Design review: a minibinder for bacterial 50S ribosomal protein L30

An isoleucine in a loop of L30, a protein of the large bacterial ribosomal subunit, gives this site a hydrophobic centre. A serine and a leucine precede it in the same loop, while a nearby helix and a second loop add several arginines.

Target sequence: MSTETKENTPKAQSGSTKTPNLKITLVKSLIGSTQRQRRVAESLGLRRINQSSGHFDTPIIQGMIHKIQHLIKVEMV

Starting design, 89 residues: SFEDYVRSVMSESDTREHLNFFYGIGDFAESLVADGLSLEEVRDMVDHDINAYLAQIGEEAGLSAEVVEIMRRESFARKDRIMAELAAQ

Folding the sequences together gives this model.
Amino acid sequence: MSTETKENTPKAQSGSTKTPNLKITLVKSLIGSTQRQRRVAESLGLRRINQSSGHFDTPIIQGMIHKIQHLIKVEMV
Amino acid sequence: SFEDYVRSVMSESDTREHLNFFYGIGDFAESLVADGLSLEEVRDMVDHDINAYLAQIGEEAGLSAEVVEIMRRESFARKDRIMAELAAQ
């Protein structure tokens, strides 16, 4: 009778983005970027050209994307 | 001047991007040293990014191999001066 105590119902996951649905790839060097922009890229798991990282499509991640839009390619998965 | 040369071989927006990259090498290298990387590690990272960046902009801006080599030599010359300055600290 405790199957719903943790709120793990199928309905709670119907519109879910519980798995990463963005693939973000660093396509330009961080040289020439501000220290802030470099830290944003590192927070997204991007350190080298052509490195990719998976993320959830959340307002926080979208804010980071916008701060370094010129350095990255974003793909929906 | 090198800036005038860059303007002559690519668009205004590509010129701005390249000069931002070129003059940004020092700040990037200094930030890596501040993060605790050795000078050898910093040199390796900067060398990698210079070559990767020049390959990308050479293709995107349609630059000849001669132009890319001039830009490569100038970028590496600047990196060498920055690395020498950091080593003297």
């Amino acid at each position: 009778m405790s199957t719903e105590t943790k709120e793990n119902t199928p309905k709670a996951q119907s519109g879910s983005t519980k798995t990463p649905n963005l693939k973000i790839t660093l396509v330009k060097s961080l040289i020439g970027s501000t220290q802030r922009q470099r830290r944003v890229a590192e927070s997204l798991g991007l350190r080298r050209i052509n490195q990719s990282s998976g993320h959830f499509d959340t307002p926080i991640i979208q804010g980071m994307i916008h701060k370094i839009q010129h350095l990255i390619k974003v793909e929906m998965v | 001047s090198f800036e005038d040369y860059v303007r002559s071989v690519m668009s205004e927006s590509d010129t701005r991007e390249h000069l931002n990259f070129f003059y940004g090498i020092g700040d990037f290298a200094e930030s890596l040293v501040a993060d605790g990387l050795s000078l050898e590690e910093v040199r390796d990272m900067v060398d990698h990014d210079i070559n990767a960046y020049l390959a990308q902009i050479g293709e995107e801006a349609g630059l000849s191999a001669e132009v890319v080599e001039i830009m490569r030599r100038e970028s590496f010359a600047r990196k060498d001066r920055i690395m020498a300055e950091l080593a003297a600290q």

The binder meets the site with its second and third helices. On helix 2, Phe21 and Phe28 both rest against that isoleucine, target Ile31. On helix 3, Asp49 hydrogen bonds to target Ser29, and Gln56 to the backbone of target Val27.

Nothing here is measured in a lab: the structures are predicted, and each effect is judged by how a model rates the interface. All mutations are in the binder. Each variant is built on and compared with the reference, the best design up to that point.

1. Phe28 to Met, on helix 2, is predicted to be neutral, and the starting design remains the reference. Methionine lies against target Leu30, Ile31 and Arg38, just as the phenylalanine does. This suggests that a long nonpolar side chain can cover the patch without an aromatic ring.

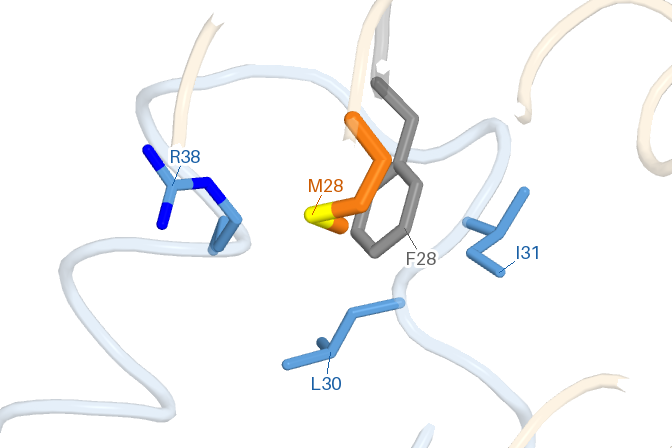
Phe28 to Met, with the old side chain in gray, the new one in orange, and target Leu30, Ile31 and Arg38 in blue. Here and below, any dashes link polar atoms that lie close in one sampled model; some don't hold up in repeat predictions, and the text doesn't count them.

2. Glu17 to Asp and Asn20 to Phe on helix 2, with Gln56 to Asn on helix 3, rank worse. In the reference, these positions respectively form a salt bridge with target Lys28 and hydrogen bonds to the backbone of target Gly32 and Val27. The variant cannot be placed reliably. The shorter side chains may fall short of their partners, and phenylalanine lacks the hydrogen-bonding amide, but these effects cannot be separated.

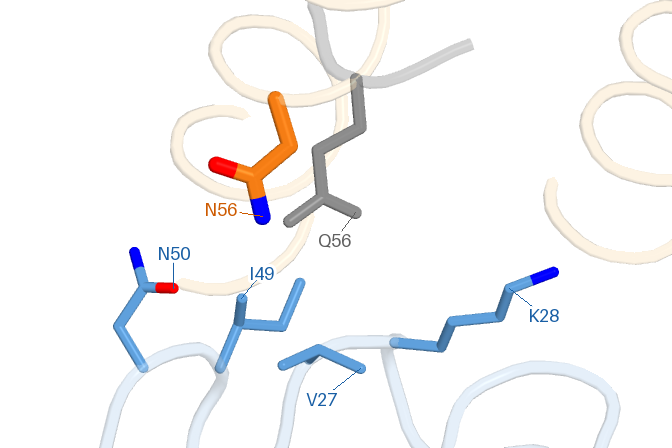
Gln56 to Asn, with target Val27, Lys28, Ile49 and Asn50.

3. Phe28 to Val is predicted to be deleterious. The model no longer settles on a binding arrangement. Since methionine is tolerated here, the likely problem is shape: valine is nonpolar but short and branched, and probably cannot span target Leu30, Ile31 and Arg38.

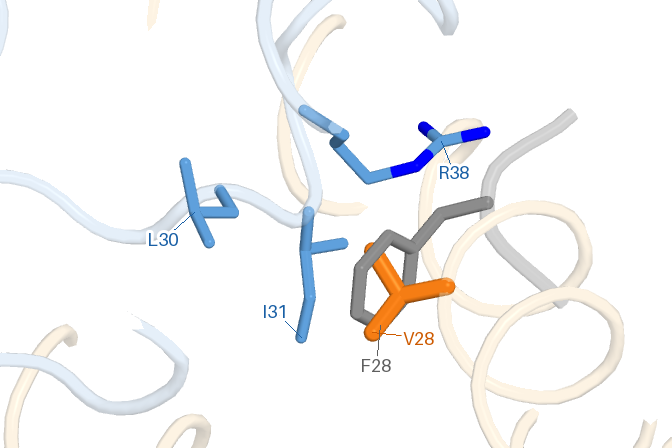
Phe28 to Val, beside target Leu30, Ile31 and Arg38.

4. Ser31 to Asp, on helix 2, ranks better and becomes the reference. The serine only grazes target Gln35 and Arg38, whereas the aspartate hydrogen bonds to the glutamine and forms a salt bridge with the arginine, which plausibly explains the gain. Elsewhere, binder Met45 now meets target Arg47 and binder Asp49 gains a hydrogen bond to the backbone of target Ile49, while binder Asn20 loses its hydrogen bond and packing at target Gly32.

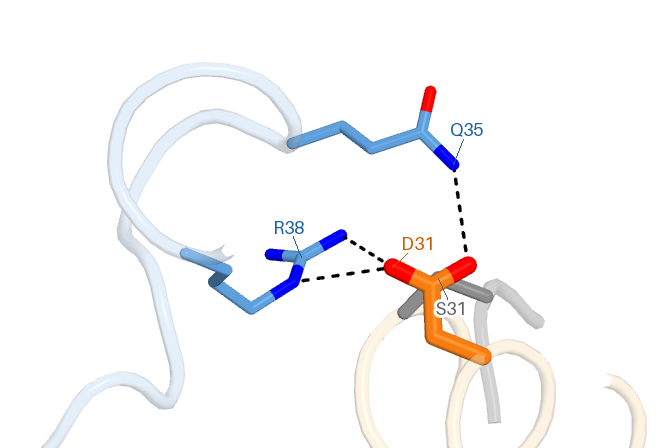
Ser31 to Asp, with target Gln35 and Arg38.

5. Phe21 to Trp, Ile25 to Trp and Asp35 to Tyr, all on helix 2, are together predicted to be deleterious. Trp21 stays on target Ile31 and hydrogen bonds to target Ser29, and Trp25 firms up a marginal contact with target Ile31. Tyr35 lies against target Arg39 and Glu42, giving up the aspartate's salt bridges to target Arg39 and Arg47. Binder Asp49 also loses its bond to the target backbone. The polar losses may outweigh the added packing, though no single mutation can be blamed.

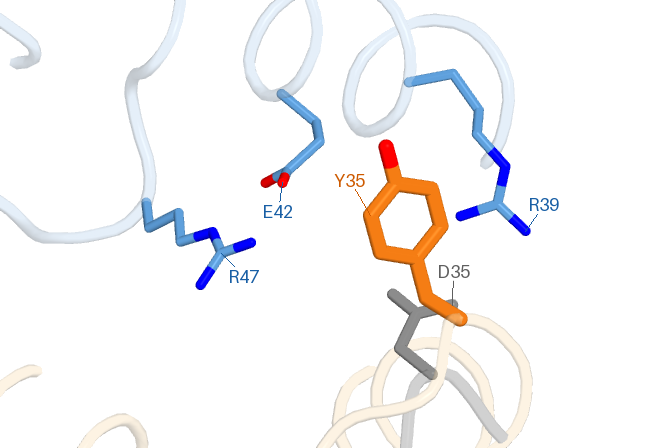
Asp35 to Tyr, with target Arg39, Glu42 and Arg47.

6. Asp49 to Val, on helix 3, ranks far worse. The aspartate sits against target Ser29 and Ile49, hydrogen bonding to the serine and to the isoleucine's backbone. A valine side chain can make neither bond, and the variant has no dependable position on the target. The aspartate appears to be a polar anchor linking both target loops.

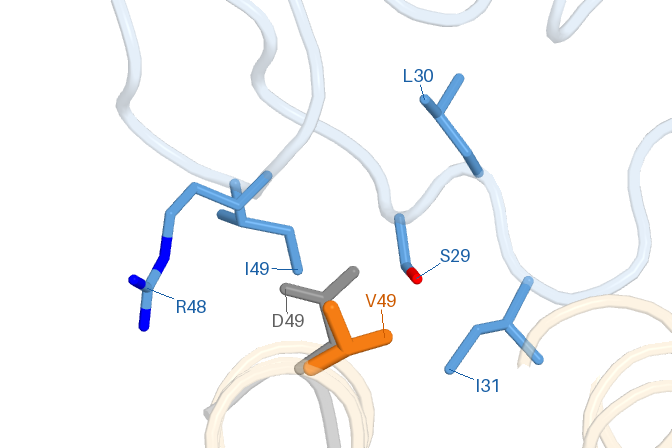
Asp49 to Val, overlaid on the reference pose, with target Ser29, Leu30, Ile31, Arg48 and Ile49.

7. Gly24 to Leu, on helix 2, is predicted to be strongly deleterious. The glycine lies just within reach of target Ile31 and Gly32, and with leucine the docking becomes uncertain. Having no side chain here probably lets the helix approach the loop, leaving too little room for leucine.

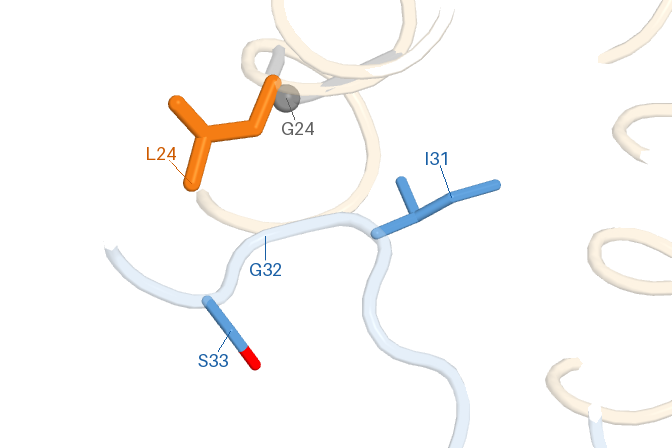
Gly24 to Leu, overlaid on the reference pose, with target Ile31, Gly32 and Ser33.

8. With Gln56 to Lys, the design ranks worse. Lysine keeps the hydrogen bond to the backbone of target Val27, but along the same helix binder Asp49 loses its bond to the backbone of target Ile49. One possible reading is that a longer, positive side chain near target Lys28 nudges helix 3 out of place.

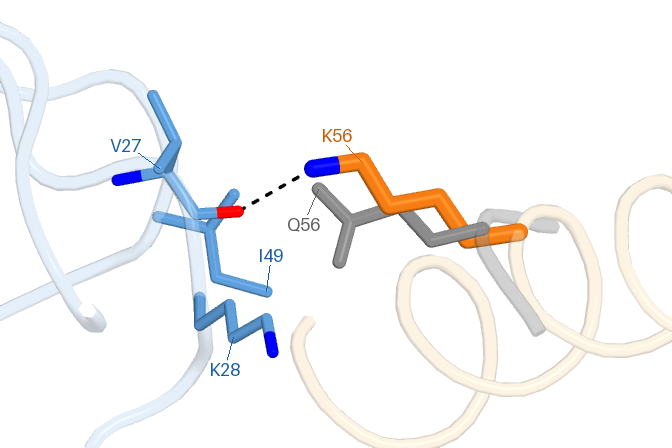
Gln56 to Lys, near target Val27, Lys28 and Ile49.

9. Glu17 to Arg, Asp49 to Gly and Glu60 to Arg together rank far worse. The model finds no convincing fit. In the reference, Glu17 pairs with target Lys28, Asp49 bonds to target Ser29 and Ile49, and Glu60 on helix 3 has no lasting contact. Given variant 6, losing Asp49 could suffice, although extra positive charge may also suit this basic site poorly.

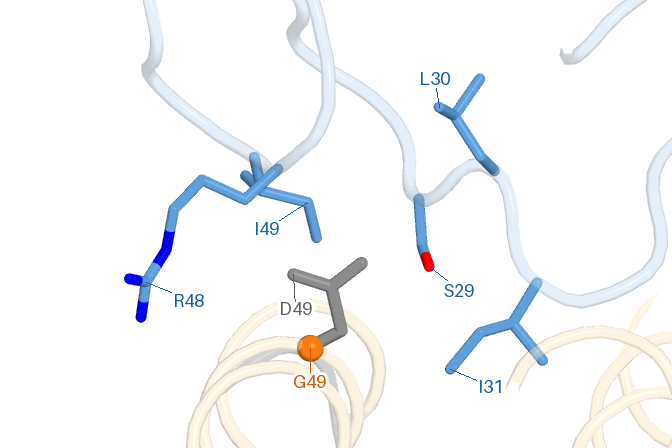
Asp49 to Gly, overlaid on the reference pose, with target Ser29, Leu30, Ile31, Arg48 and Ile49.

10. The combination of Phe28 to Glu, His48 to Gln and Asp49 to Leu is predicted to be strongly deleterious. Its placement is too uncertain to read new contacts. It puts a charge where Phe28 covers target Leu30 and Ile31, and removes the Asp49 carboxylate. It also replaces a helix 3 histidine that leans on target Arg48 and bonds to the backbone of target Ile49. Any of these could contribute.

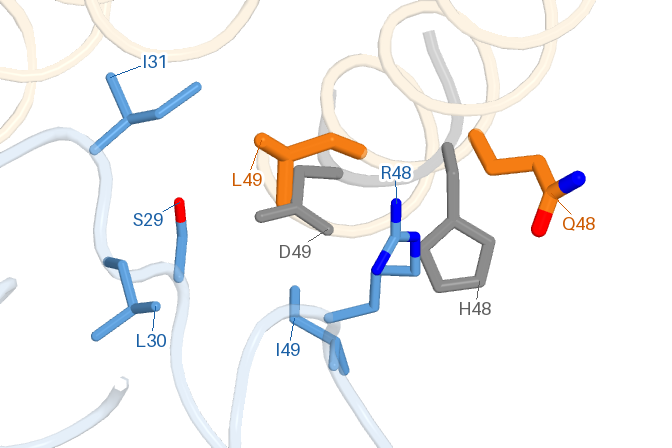
Asp49 to Leu and His48 to Gln, with target Ser29, Leu30, Ile31, Arg48 and Ile49.

11. Asp35 to Glu ranks about level with the reference and is not carried forward. The longer acid keeps the salt bridge to target Arg47, loses the one to target Arg39, and stays near the like charge of target Glu42. The pairing with Arg39 therefore seems dispensable.

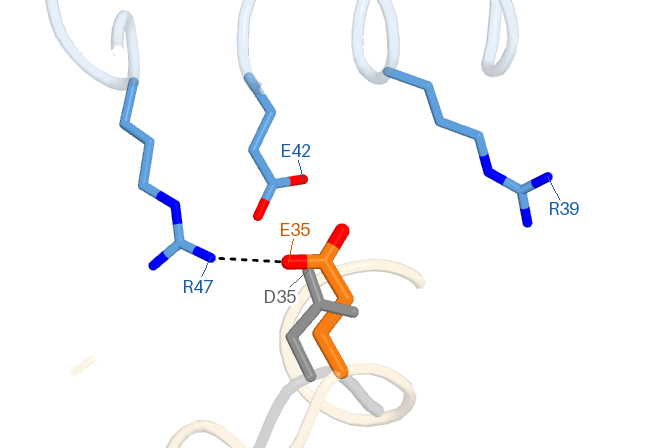
Asp35 to Glu, with target Arg39, Glu42 and Arg47.

12. Met45 to Ile, on helix 3, is predicted to be strongly beneficial and joins Asp31 in the reference. Methionine contacts target Arg47, while isoleucine rests against both target Arg47 and Arg48. Arginine has a nonpolar stem beneath its charged tip, and a compact, less flexible side chain may fit these stems better. The gain comes despite the loss of the salt bridge between binder Glu17 and target Lys28.

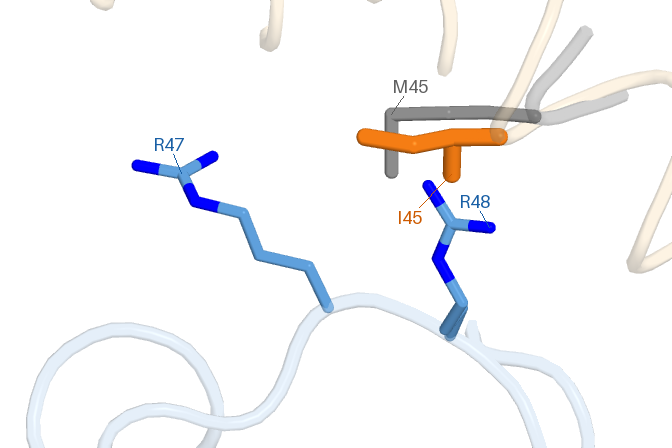
Met45 to Ile, beside target Arg47 and Arg48.

13. Ser75 to Ala, on helix 4, is predicted to be neutral, so the reference keeps its serine. Neither residue makes a persistent contact with the target, consistent with a small change away from the interface.

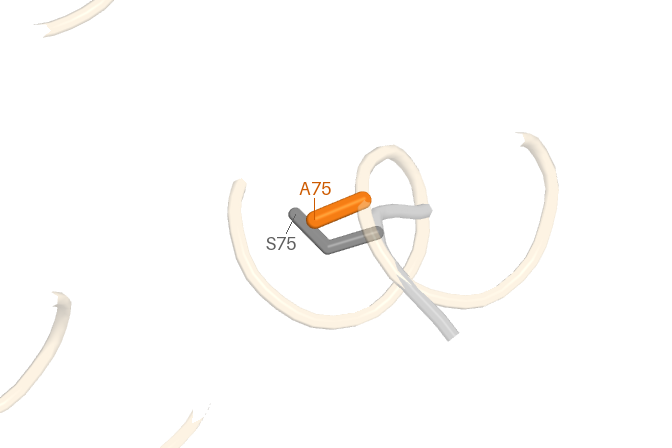
Ser75 to Ala, with no target residue near enough to show.

14. Leu37 to Gln, in the loop between helices 2 and 3, ranks far worse. Both side chains only brush target Arg47. Binder Asp35 loses its salt bridge to that arginine, while binder Glu17 regains its pairing with target Lys28. These contacts do not explain so large a drop; the leucine may help hold the binder's own loop in shape.

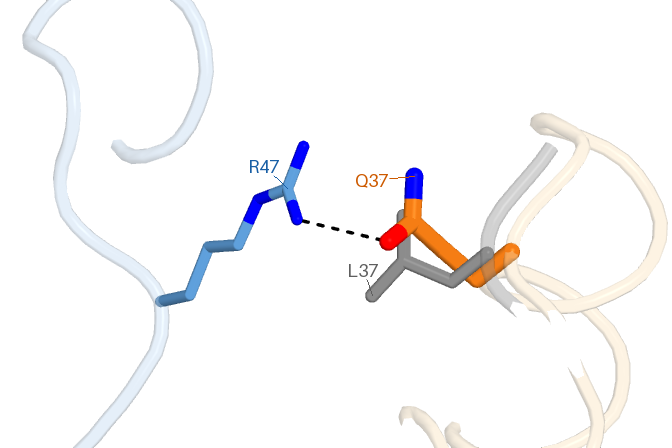
Leu37 to Gln, near target Arg47.

15. Asn20 to Thr is predicted to be deleterious. Threonine sits more firmly against target Gly32, which the asparagine only skims, so the contacts offer no clear cause. Threonine's branching next to the backbone may be awkward within helix 2.

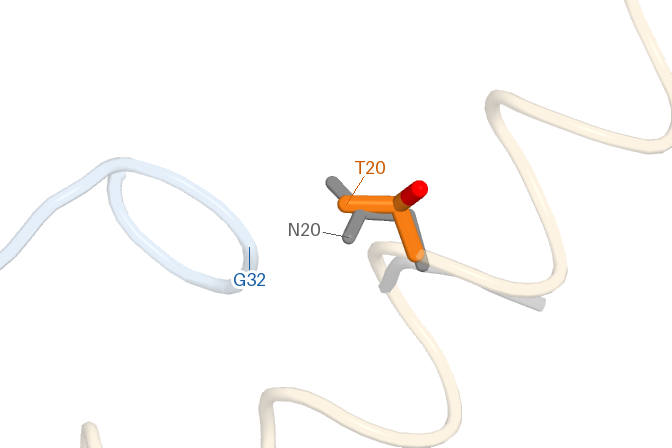
Asn20 to Thr, with target Gly32.

16. Asn20 to Tyr ranks far worse. The light contact with target Gly32 gives way to a complex the model cannot define. A large ring may not fit so near the target backbone, which would also agree with variant 2, where phenylalanine occupies this position alongside other mutations.

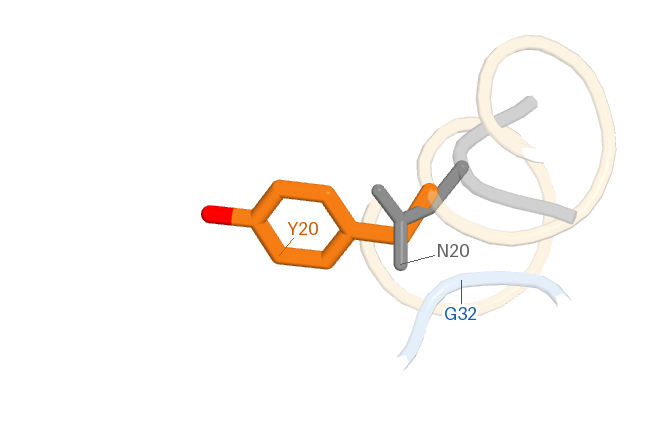
Asn20 to Tyr, with target Gly32.

17. Leu32 to Gly on helix 2, Ala52 to Val on helix 3 and Ala84 to Asp on helix 4 are jointly predicted to be beneficial, and all enter the reference. Position 32 gives up a faint contact with target Arg47, and position 84 has no stable target contact before or after. Val52 meets target Ile49 as the alanine does, but offers more nonpolar surface, and binder Val46 now reaches target Ile31. Closer hydrophobic packing is a reasonable explanation, though no variant isolates the cause.

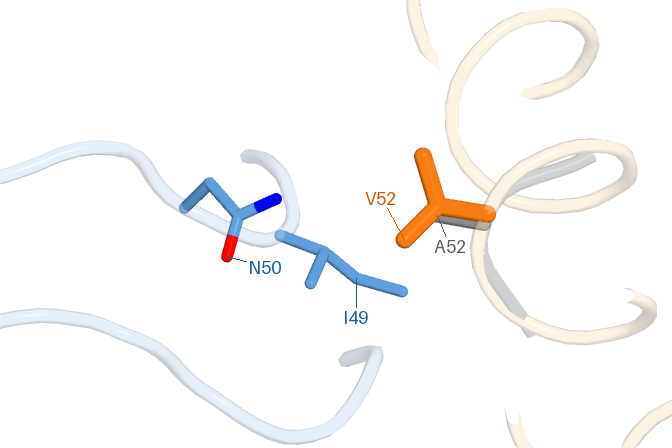
Ala52 to Val, with target Ile49 and Asn50.

18. For Asp49 to Leu, the predicted effect is strongly deleterious. The reference aspartate nestles against target Ser29, Arg48 and Ile49 with its hydrogen bonds intact, whereas the leucine variant yields no trustworthy binding mode. Leucine roughly resembles aspartate in shape, so the result points to the carboxylate as the feature that matters.

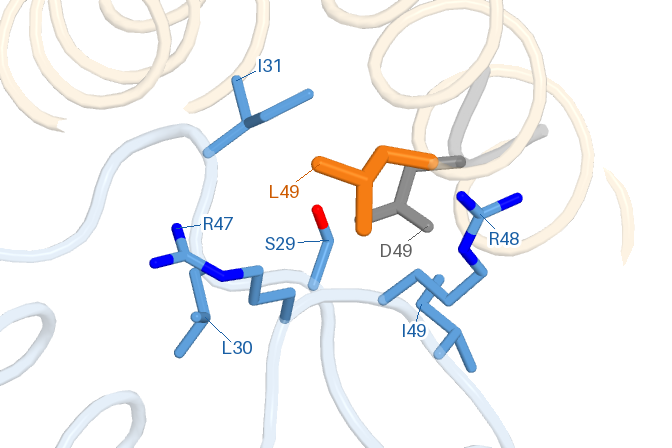
Asp49 to Leu, overlaid on the reference pose, with target Ser29, Leu30, Ile31, Arg47, Arg48 and Ile49.

19. Phe21 to Met, Leu37 to Gln and Val52 to Phe rank worse as a set. Met21 keeps target Ile31 but loses target Ser29, Gln37 loosens the leucine's now close contact with target Arg47, and Phe52 extends from target Ile49 to Asn50. Hydrogen bonds from binder Asp31 to target Gln35 and from binder Gln56 to target Val27 also disappear. Leu37 to Gln is a suspect after variant 14, but the effects of the other mutations are unresolved.

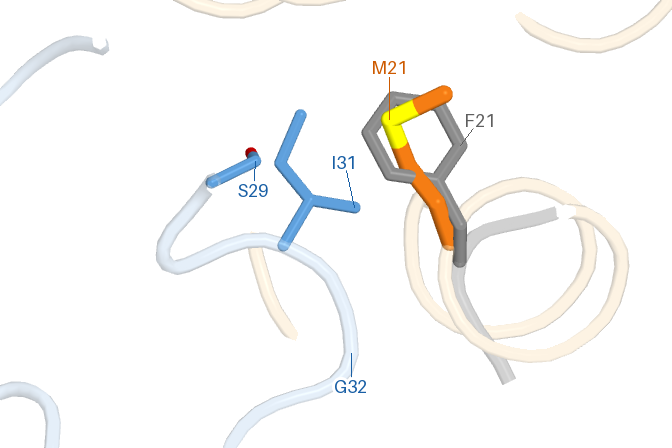
Phe21 to Met, with target Ser29, Ile31 and Gly32.

The best design overall is variant 17, which carries Ser31 to Asp, Leu32 to Gly, Met45 to Ile, Ala52 to Val and Ala84 to Asp. It ranks far better than the starting design, and its interface is predicted with confidence.

Final sequence: SFEDYVRSVMSESDTREHLNFFYGIGDFAEDGVADGLSLEEVRDIVDHDINVYLAQIGEEAGLSAEVVEIMRRESFARKDRIMDELAAQ

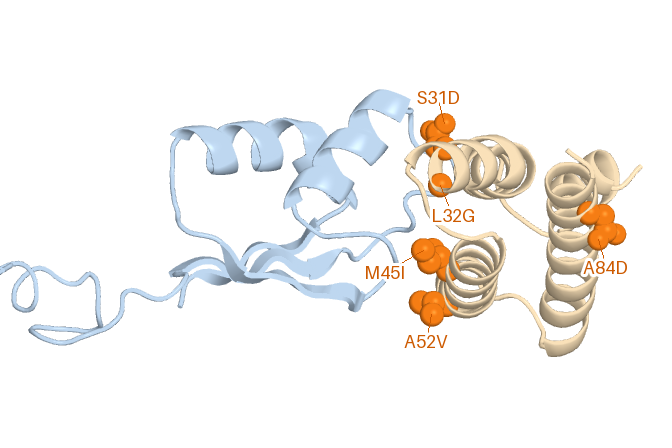
The final complex, with the target in pale blue, the binder in pale orange, and side chains that differ from the start as orange spheres.

Against this target, the predictions favor a polar anchor surrounded by nonpolar packing. The anchor is binder Asp49, bonded to target Ser29 and the backbone of target Ile49; every variant that replaces it ranks far worse. Binder His48 and Gln56 add hydrogen bonds to the target backbone. Binder Phe21, Phe28 and Val46 cover target Ile31, and position 28 appears to need a large nonpolar side chain, accepting methionine but not valine. Binder Val52 covers target Ile49, though its benefit is seen only in combination.

At the target's arginines, the predictions reward both charge and packing: an aspartate at binder position 31 for target Arg38 and Gln35, and an isoleucine at binder position 45 for target Arg47 and Arg48. They also favor keeping binder Leu37, while either acid serves at binder position 35.

The predictions argue against bulk at binder Gly24 and against threonine or an aromatic ring at binder Asn20, both near target Gly32. They also disfavor lysine at binder position 56, glutamine at 37 and, most consistently, removal of the carboxylate at 49.